Target, a DUF2795 domain-containing protein from Micromonospora: MATLVRQATPTSAHPPPTRAEKTLMTVTRTELAVHVEAAFTTGPATRDRILAHAAGSHARPEIIAVLQALPDKPYPTIRNLWYELGHVPIGS

Starting binder, a nanobody numbered sequentially along its chain: EVQLAESGGGLVEPGGSLRLSCAASGRITSNNPLGWGRQAPGKQRELVATIFSGGFTLYVDSVKGRFTISRDNAKNTVYLQMNSLKPEDTAVYYCNAYTLLGGGSLLESWGQGTQVTVSS

The site combines a target strand, Glu21 to Thr26, with a helical face running from Pro61 to Gln68. The binder's CDR3 and adjoining framework pair with the strand through backbone hydrogen bonds, while CDR2 lays mostly nonpolar side chains against the helix and nearby Ala55.

All structures and outcomes here come from computation, not from the lab. Each variant is built on and compared with the parent, the best design so far, and its swaps carry forward only if it becomes the new parent.

## Variant 1: position 107

Swapping in Leu107→Ala is predicted to make a much weaker binder. This CDR3 leucine rests against target Lys22, and with alanine no reliable binding mode emerges. The long nonpolar stem of lysine probably needs more cover than a methyl group offers.

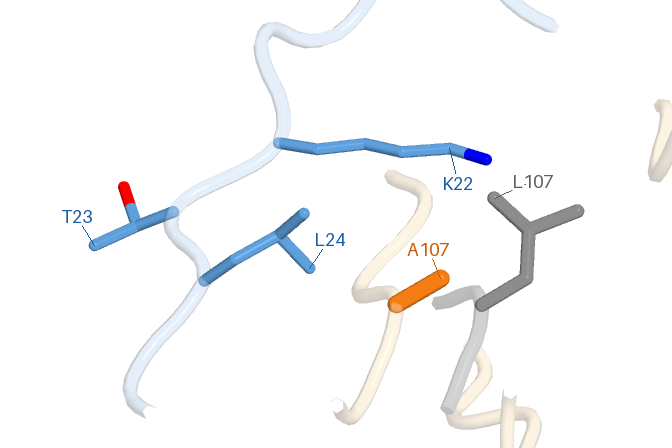
Leu107→Ala near target Lys22, Thr23 and Leu24, with the old side chain gray, the new one orange and target residues blue. These views use one predicted model apiece and draw its polar contacts as dashes; only those that persist from model to model count as bonds in the text.

## Variant 2: positions 58 and 98

Leu58→Phe/Tyr98→Arg leaves the binder gripping far less tightly in the prediction. In the parent, CDR2's Leu58 meets target Pro61 and Ile64, and CDR3's Tyr98 meets target Pro61 and Glu62. Arginine could in principle pair with that glutamate, but the variant has no dependable placement, and either swap could be responsible.

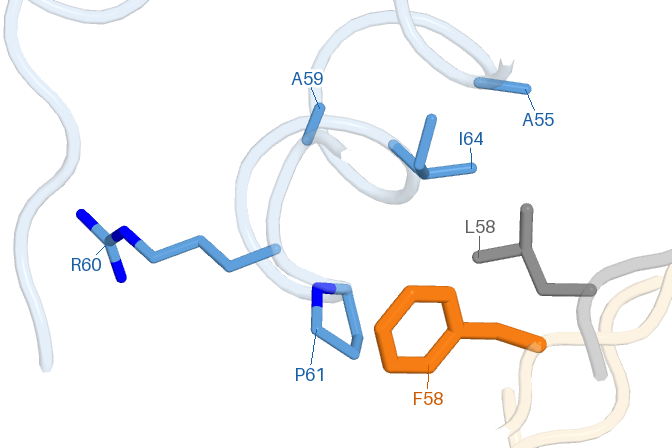
Leu58→Phe near target Ala55, Pro61 and Ile64.

## Variant 3: position 50

With Thr50→Asp, computed binding is sharply down. The CDR2 threonine sits against target Pro61, and the aspartate version finds no convincing fit. Burying a charge against proline's nonpolar ring is a plausible cause.

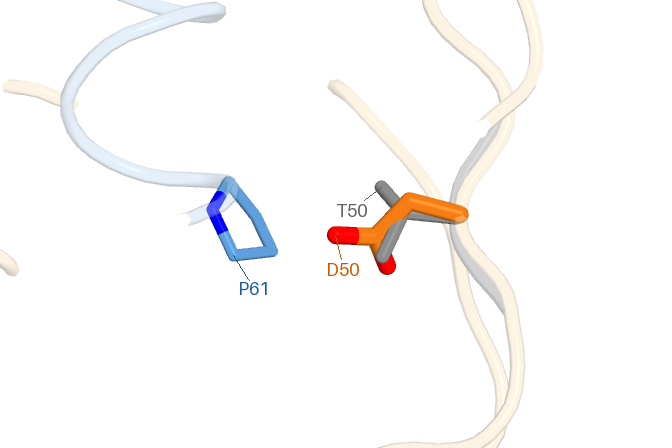
Thr50→Asp, overlaid on the parent's pose, beside target Pro61.

## Variant 4: position 109

Ser109→Thr is expected to make a stronger binder, and this variant becomes the parent. The CDR3 serine only grazes target Ala20, Glu21 and Lys22, whereas threonine settles against Lys22. Its extra methyl adds nonpolar surface, and its branched shape may favor the extended backbone needed for strand pairing.

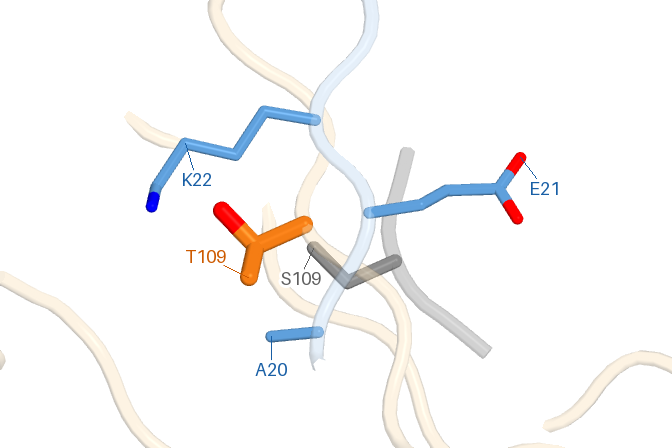
Ser109→Thr beside target Ala20, Glu21 and Lys22.

## Variant 5: positions 53 and 56

Ser53→Glu/Phe56→Tyr is predicted to loosen binding greatly. Within CDR2, residue 53 goes from brushing target Gln68 to bonding with it through its own backbone, and tyrosine keeps phenylalanine's contacts with target Ala55 and Ile64. These contacts do not explain the drop, though both swaps add polarity near a largely nonpolar patch.

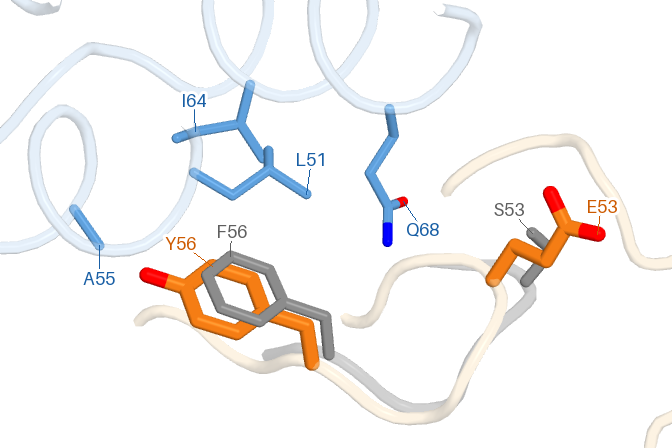
Ser53→Glu/Phe56→Tyr near target Leu51, Ala55, Ile64 and Gln68.

## Variant 6: positions 54 and 106

For Gly54→Asp/Leu106→Tyr, modelled binding falls steeply. CDR2's Gly54 has no consistent target contact, while CDR3's Leu106 pairs with the backbone of target Met25 and leans on target Glu62. The variant has no trustworthy pose. Losing glycine's flexibility or burying a hydroxyl could each account for that.

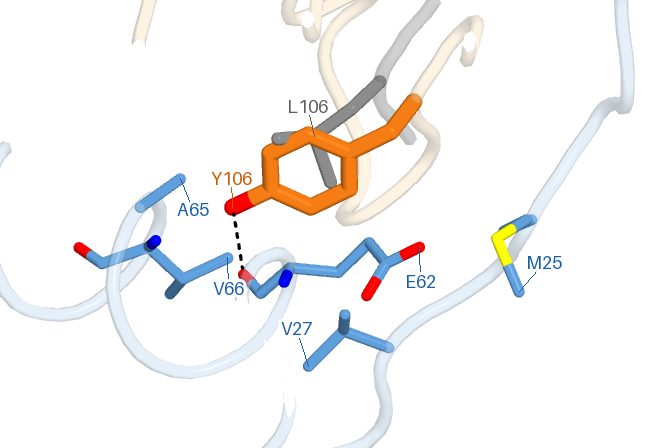
Leu106→Tyr near target Met25, Val27, Glu62, Ala65 and Val66.

## Variant 7: position 98

Swapping in Tyr98→Phe yields a far weaker predicted binder. The parent's ring lies against target Pro61 and Glu62, yet removing only its hydroxyl leaves the binding mode uncertain. A polar group may matter beside the glutamate, although the parent shows no hydrogen bond from it to the target.

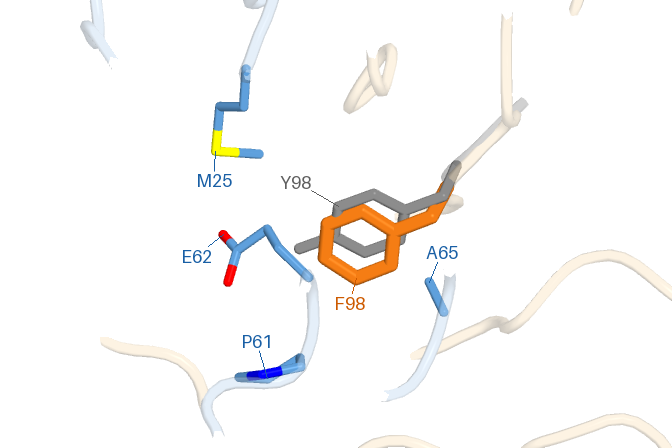
Tyr98→Phe near target Met25, Pro61, Glu62 and Ala65.

## Variant 8: positions 98 and 101

Tyr98→Gly/Leu101→Tyr is expected to bind much less tightly, and no clear pose emerges. Glycine removes the ring covering target Pro61 and Glu62, while the other swap enlarges a CDR3 residue that only skims target Leu24. Given the sensitivity of position 98, the missing ring is the likelier cause.

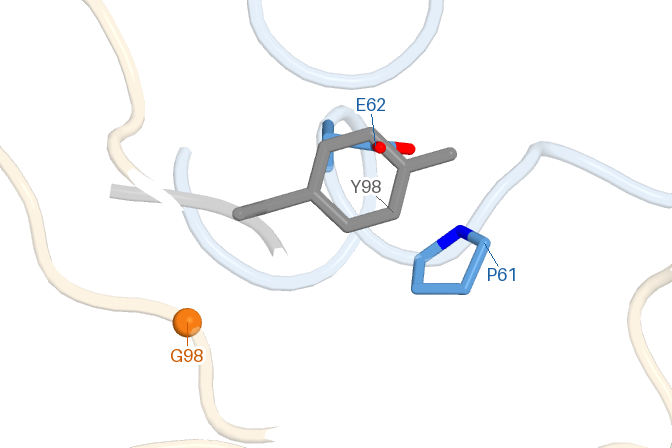
Tyr98→Gly beside target Pro61 and Glu62.

## Variant 9: positions 108 and 109

Glu108→Gln/Thr109→Ser sends computed binding far below the parent's. CDR3's Glu108 pairs with the backbone of target Thr23 and touches target Met25, but sits near the like-charged target Glu62. The variant adopts a different pose, with Gln108 grazing target Ser92 and Ser109 making no lasting contact. Because the earlier threonine gain is undone too, this says little about removing the charge.

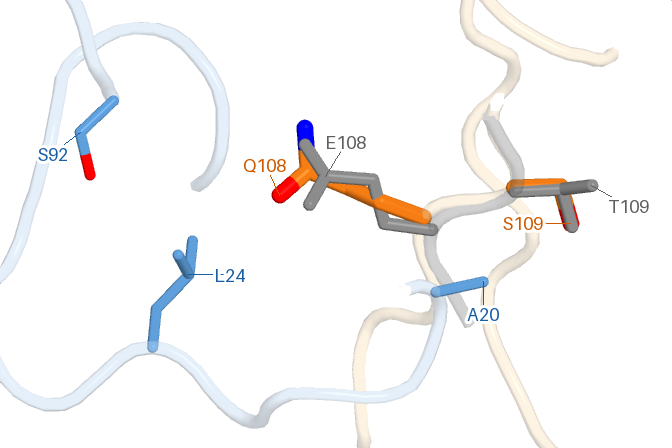
Glu108→Gln/Thr109→Ser, with the parent overlaid on the new pose, near target Ala20, Leu24 and Ser92.

## Variant 10: position 101

Leu101→Ile makes a weaker binder in the model. Isoleucine sits more fully against target Leu24 than leucine does, and binder Leu100 gains contact with target Val66. The added contacts do not explain the loss; branching close to the backbone might strain the loop.

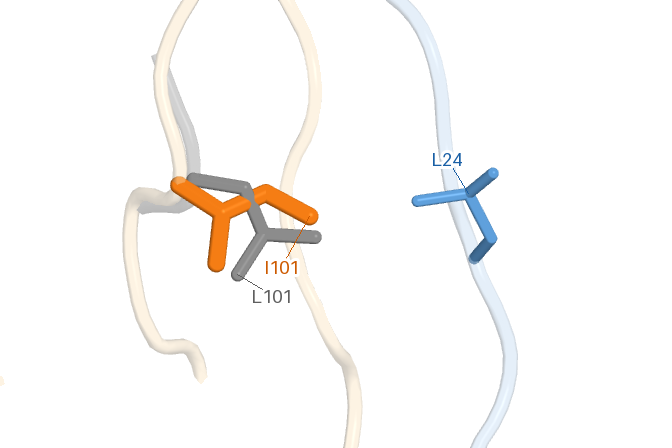
Leu101→Ile beside target Leu24.

## Variant 11: position 104

Gly104→Met is predicted to loosen the hold considerably. This CDR3 glycine forms a backbone hydrogen bond with target Val27, and the methionine version cannot be placed with confidence. The loop may need a conformation, or a closeness of approach, that glycine allows.

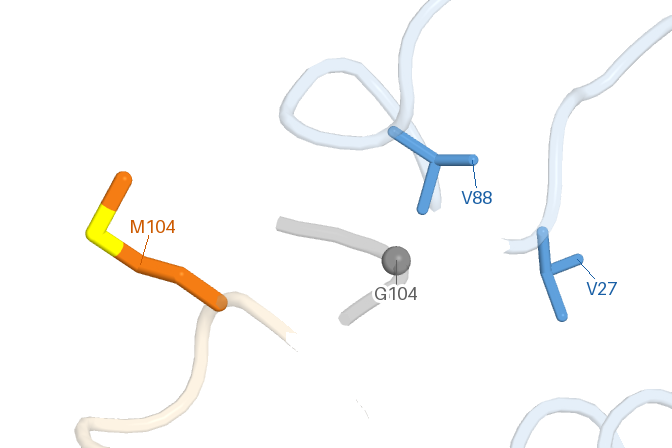
Gly104→Met, overlaid on the parent's pose, near target Val27 and Val88.

## Variant 12: positions 53 and 106

With Ser53→Arg/Leu106→Phe, predicted binding is up, and both swaps enter the parent. Phe106 keeps the backbone bond to target Met25 and the contact with Glu62, and also reaches target Val27, Ala65 and Val66, apparently filling the space between strand and helix. Arg53 hydrogen-bonds to target Gln68 through both backbone and side chain, despite the like charge of target Arg47 nearby.

Elsewhere, binder Ser105 gains a hydrogen bond to target Thr26, while binder Leu58 and Leu100 lose touch with target Pro61 and Ala65, respectively. Neither swap can be credited alone.

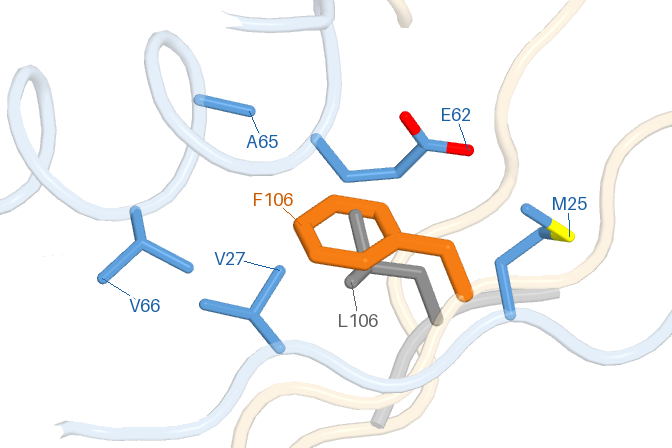
Leu106→Phe among target Met25, Val27, Glu62, Ala65 and Val66.

## Variant 13: position 58

Leu58→Phe, now on its own, is expected to make a much weaker binder. Leucine nestles against target Ala55 and Ile64, but phenylalanine meets target His58 instead, and binder Phe52 loses target Ala65. The ring seems too bulky for this spot, which may also bear on variant 2.

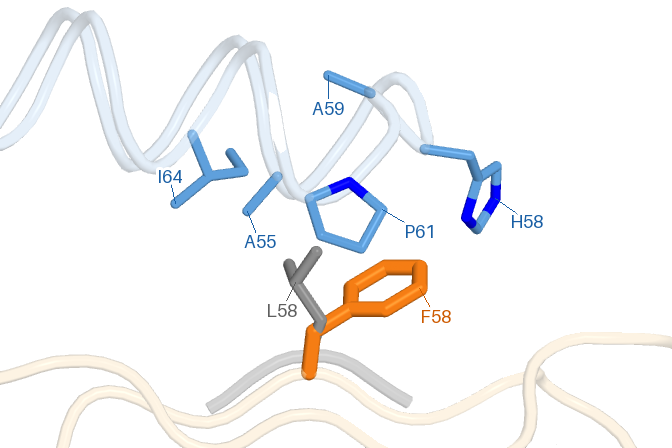
Leu58→Phe near target Ala55, His58, Pro61 and Ile64.

## Variant 14: positions 53 and 107

Arg53→Ser/Leu107→Thr leaves the modelled complex far less tightly bound. Ser53 retains only its backbone bond to target Gln68. Thr107 touches target Lys22 and now Leu24, but the pose shifts and binder Thr109 comes off Lys22. Shortening residue 107 is a reasonable suspect after the alanine result, though it is not isolated here.

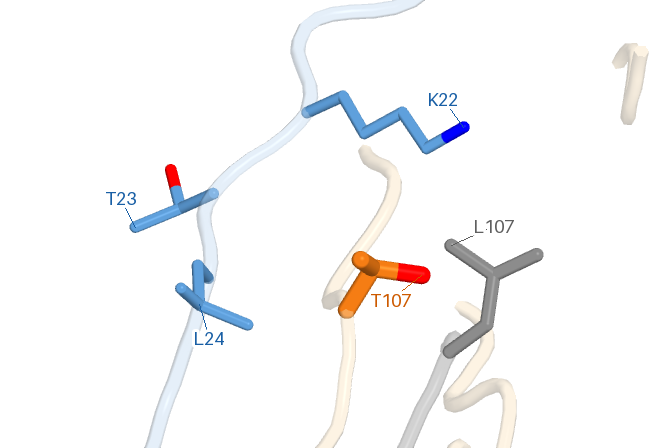
Leu107→Thr beside target Lys22, Thr23 and Leu24.

## Variant 15: position 106

With Phe106→Ile, computed binding is about flat, so phenylalanine stays. Isoleucine keeps the bond to target Met25 and the contacts with Val27 and Glu62, but gives up Ala65 and Val66. Binder Leu100 regains target Ala65, perhaps compensating, while binder Ser105 loses its bond to target Thr26. An aromatic ring appears optional here.

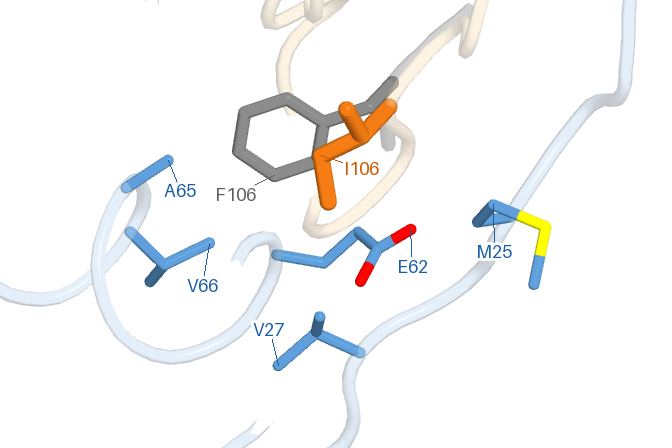
Phe106→Ile among target Met25, Val27, Glu62, Ala65 and Val66.

## Variant 16: position 109

Swapping in Thr109→Gly greatly weakens predicted binding. Threonine's contact with target Lys22 dwindles to a light brush along Ala20 to Lys22, and the pose shifts. Binder Arg45 loses its salt bridge to target Glu21, and binder Phe52 leaves target Ala65. Flexible glycine probably loosens the paired strand that positions the rest.

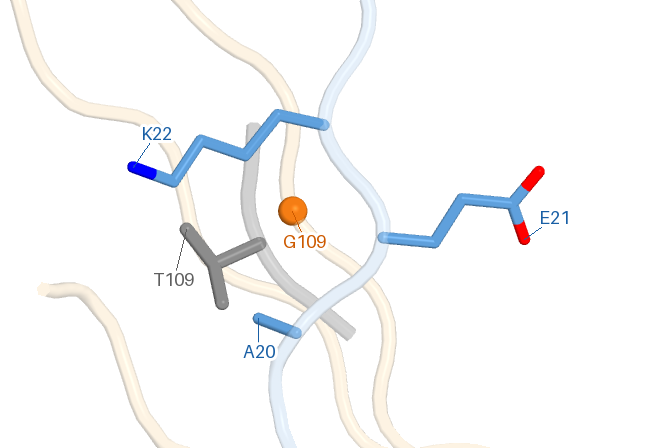
Thr109→Gly beside target Ala20, Glu21 and Lys22.

## Variant 17: positions 105 and 108

Ser105→Thr/Glu108→Thr is expected to bind more tightly, and becomes the parent. Residue 105 keeps its hydrogen bond to target Thr26, and residue 108 its backbone bond to target Thr23. The like-charge pairing with target Glu62 disappears, and binder Leu107 now also reaches target Leu24. Less repulsion and threonine's preference for strands may both contribute, but the swaps are not tested separately.

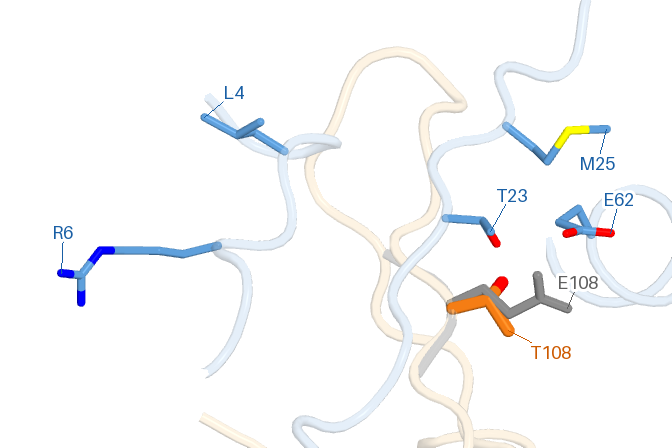
Glu108→Thr near target Thr23, Met25 and Glu62.

## Variant 18: positions 98 and 101

Tyr98→Trp/Leu101→Asp brings modelled binding sharply down. Tryptophan still covers target Pro61 and Glu62 and adds a hydrogen bond to the latter, while binder Thr108 gains one to the backbone of target Thr23. Asp101, like leucine, scarcely reaches target Leu24. The contacts leave the loss unexplained; the larger ring or the new charge could be at fault.

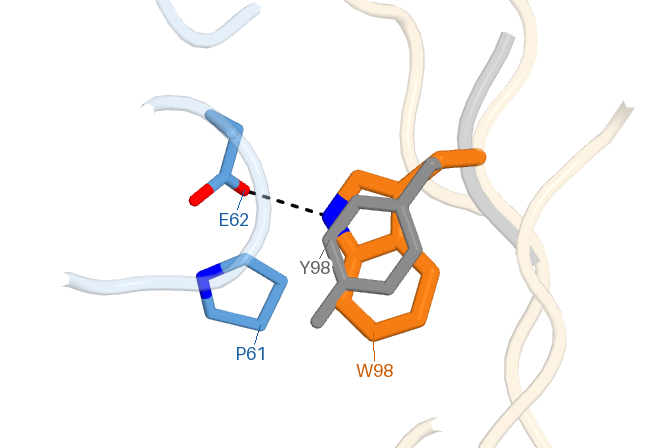
Tyr98→Trp beside target Pro61 and Glu62.

## Variant 19: position 53

Arg53→Ile is predicted to make an about equally good binder, so arginine stays. Isoleucine keeps the backbone bond to target Gln68, shedding both the side-chain bond and the like-charge pairing with target Arg47. Those changes may cancel, or the side chain may contribute little.

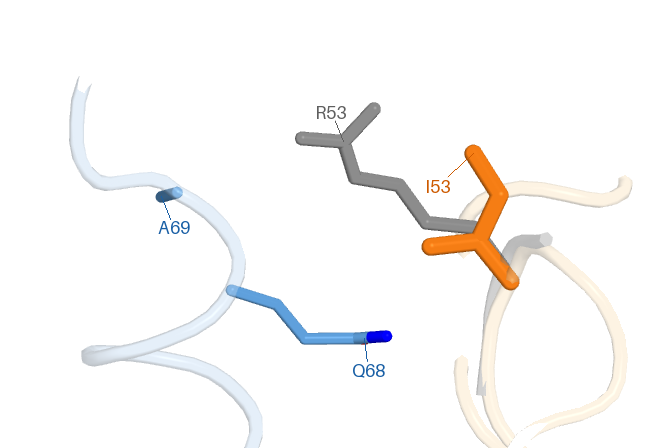
Arg53→Ile near target Gln68 and Ala69.

## The final design

The best design is variant 17: EVQLAESGGGLVEPGGSLRLSCAASGRITSNNPLGWGRQAPGKQRELVATIFRGGFTLYVDSVKGRFTISRDNAKNTVYLQMNSLKPEDTAVYYCNAYTLLGGGTFLTTWGQGTQVTVSS

It carries Ser53→Arg/Ser105→Thr/Leu106→Phe/Glu108→Thr/Ser109→Thr, has a confidently modelled interface, and is predicted to bind far better than the start.

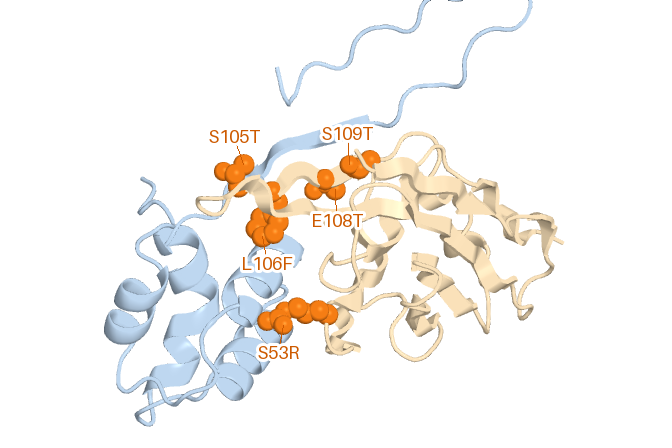
The final complex, with the target pale blue, the binder pale orange and the side chains that differ from the start as orange spheres.

## What this target wants

The predictions favor a binder whose residues 104 to 110 pair with the target backbone from Val27 to Glu21, with binder Arg45 forming a salt bridge to target Glu21. Along that stretch, they prefer glycine at 104, a sizeable nonpolar side chain such as phenylalanine or isoleucine at 106, and leucine at 107 and threonine at 109 against target Lys22. Threonines at 105 and 108 are favored as a pair, leaving no negative charge at 108 beside target Glu62.

On the helical face, the favored design covers target Ala55, Pro61, Ile64 and Ala65 with binder Leu47, Thr50, Phe52, Phe56, Leu58 and Tyr98, though 47 and 52 are never varied. Binder position 53 bonds to target Gln68 through its backbone and accepts arginine or isoleucine.

The predictions argue against aspartate at binder position 50, phenylalanine at 58, isoleucine at 101, methionine at 104, and smaller side chains at 107 or 109. Every variant that replaces binder Tyr98 fares much worse, although only phenylalanine is tested alone.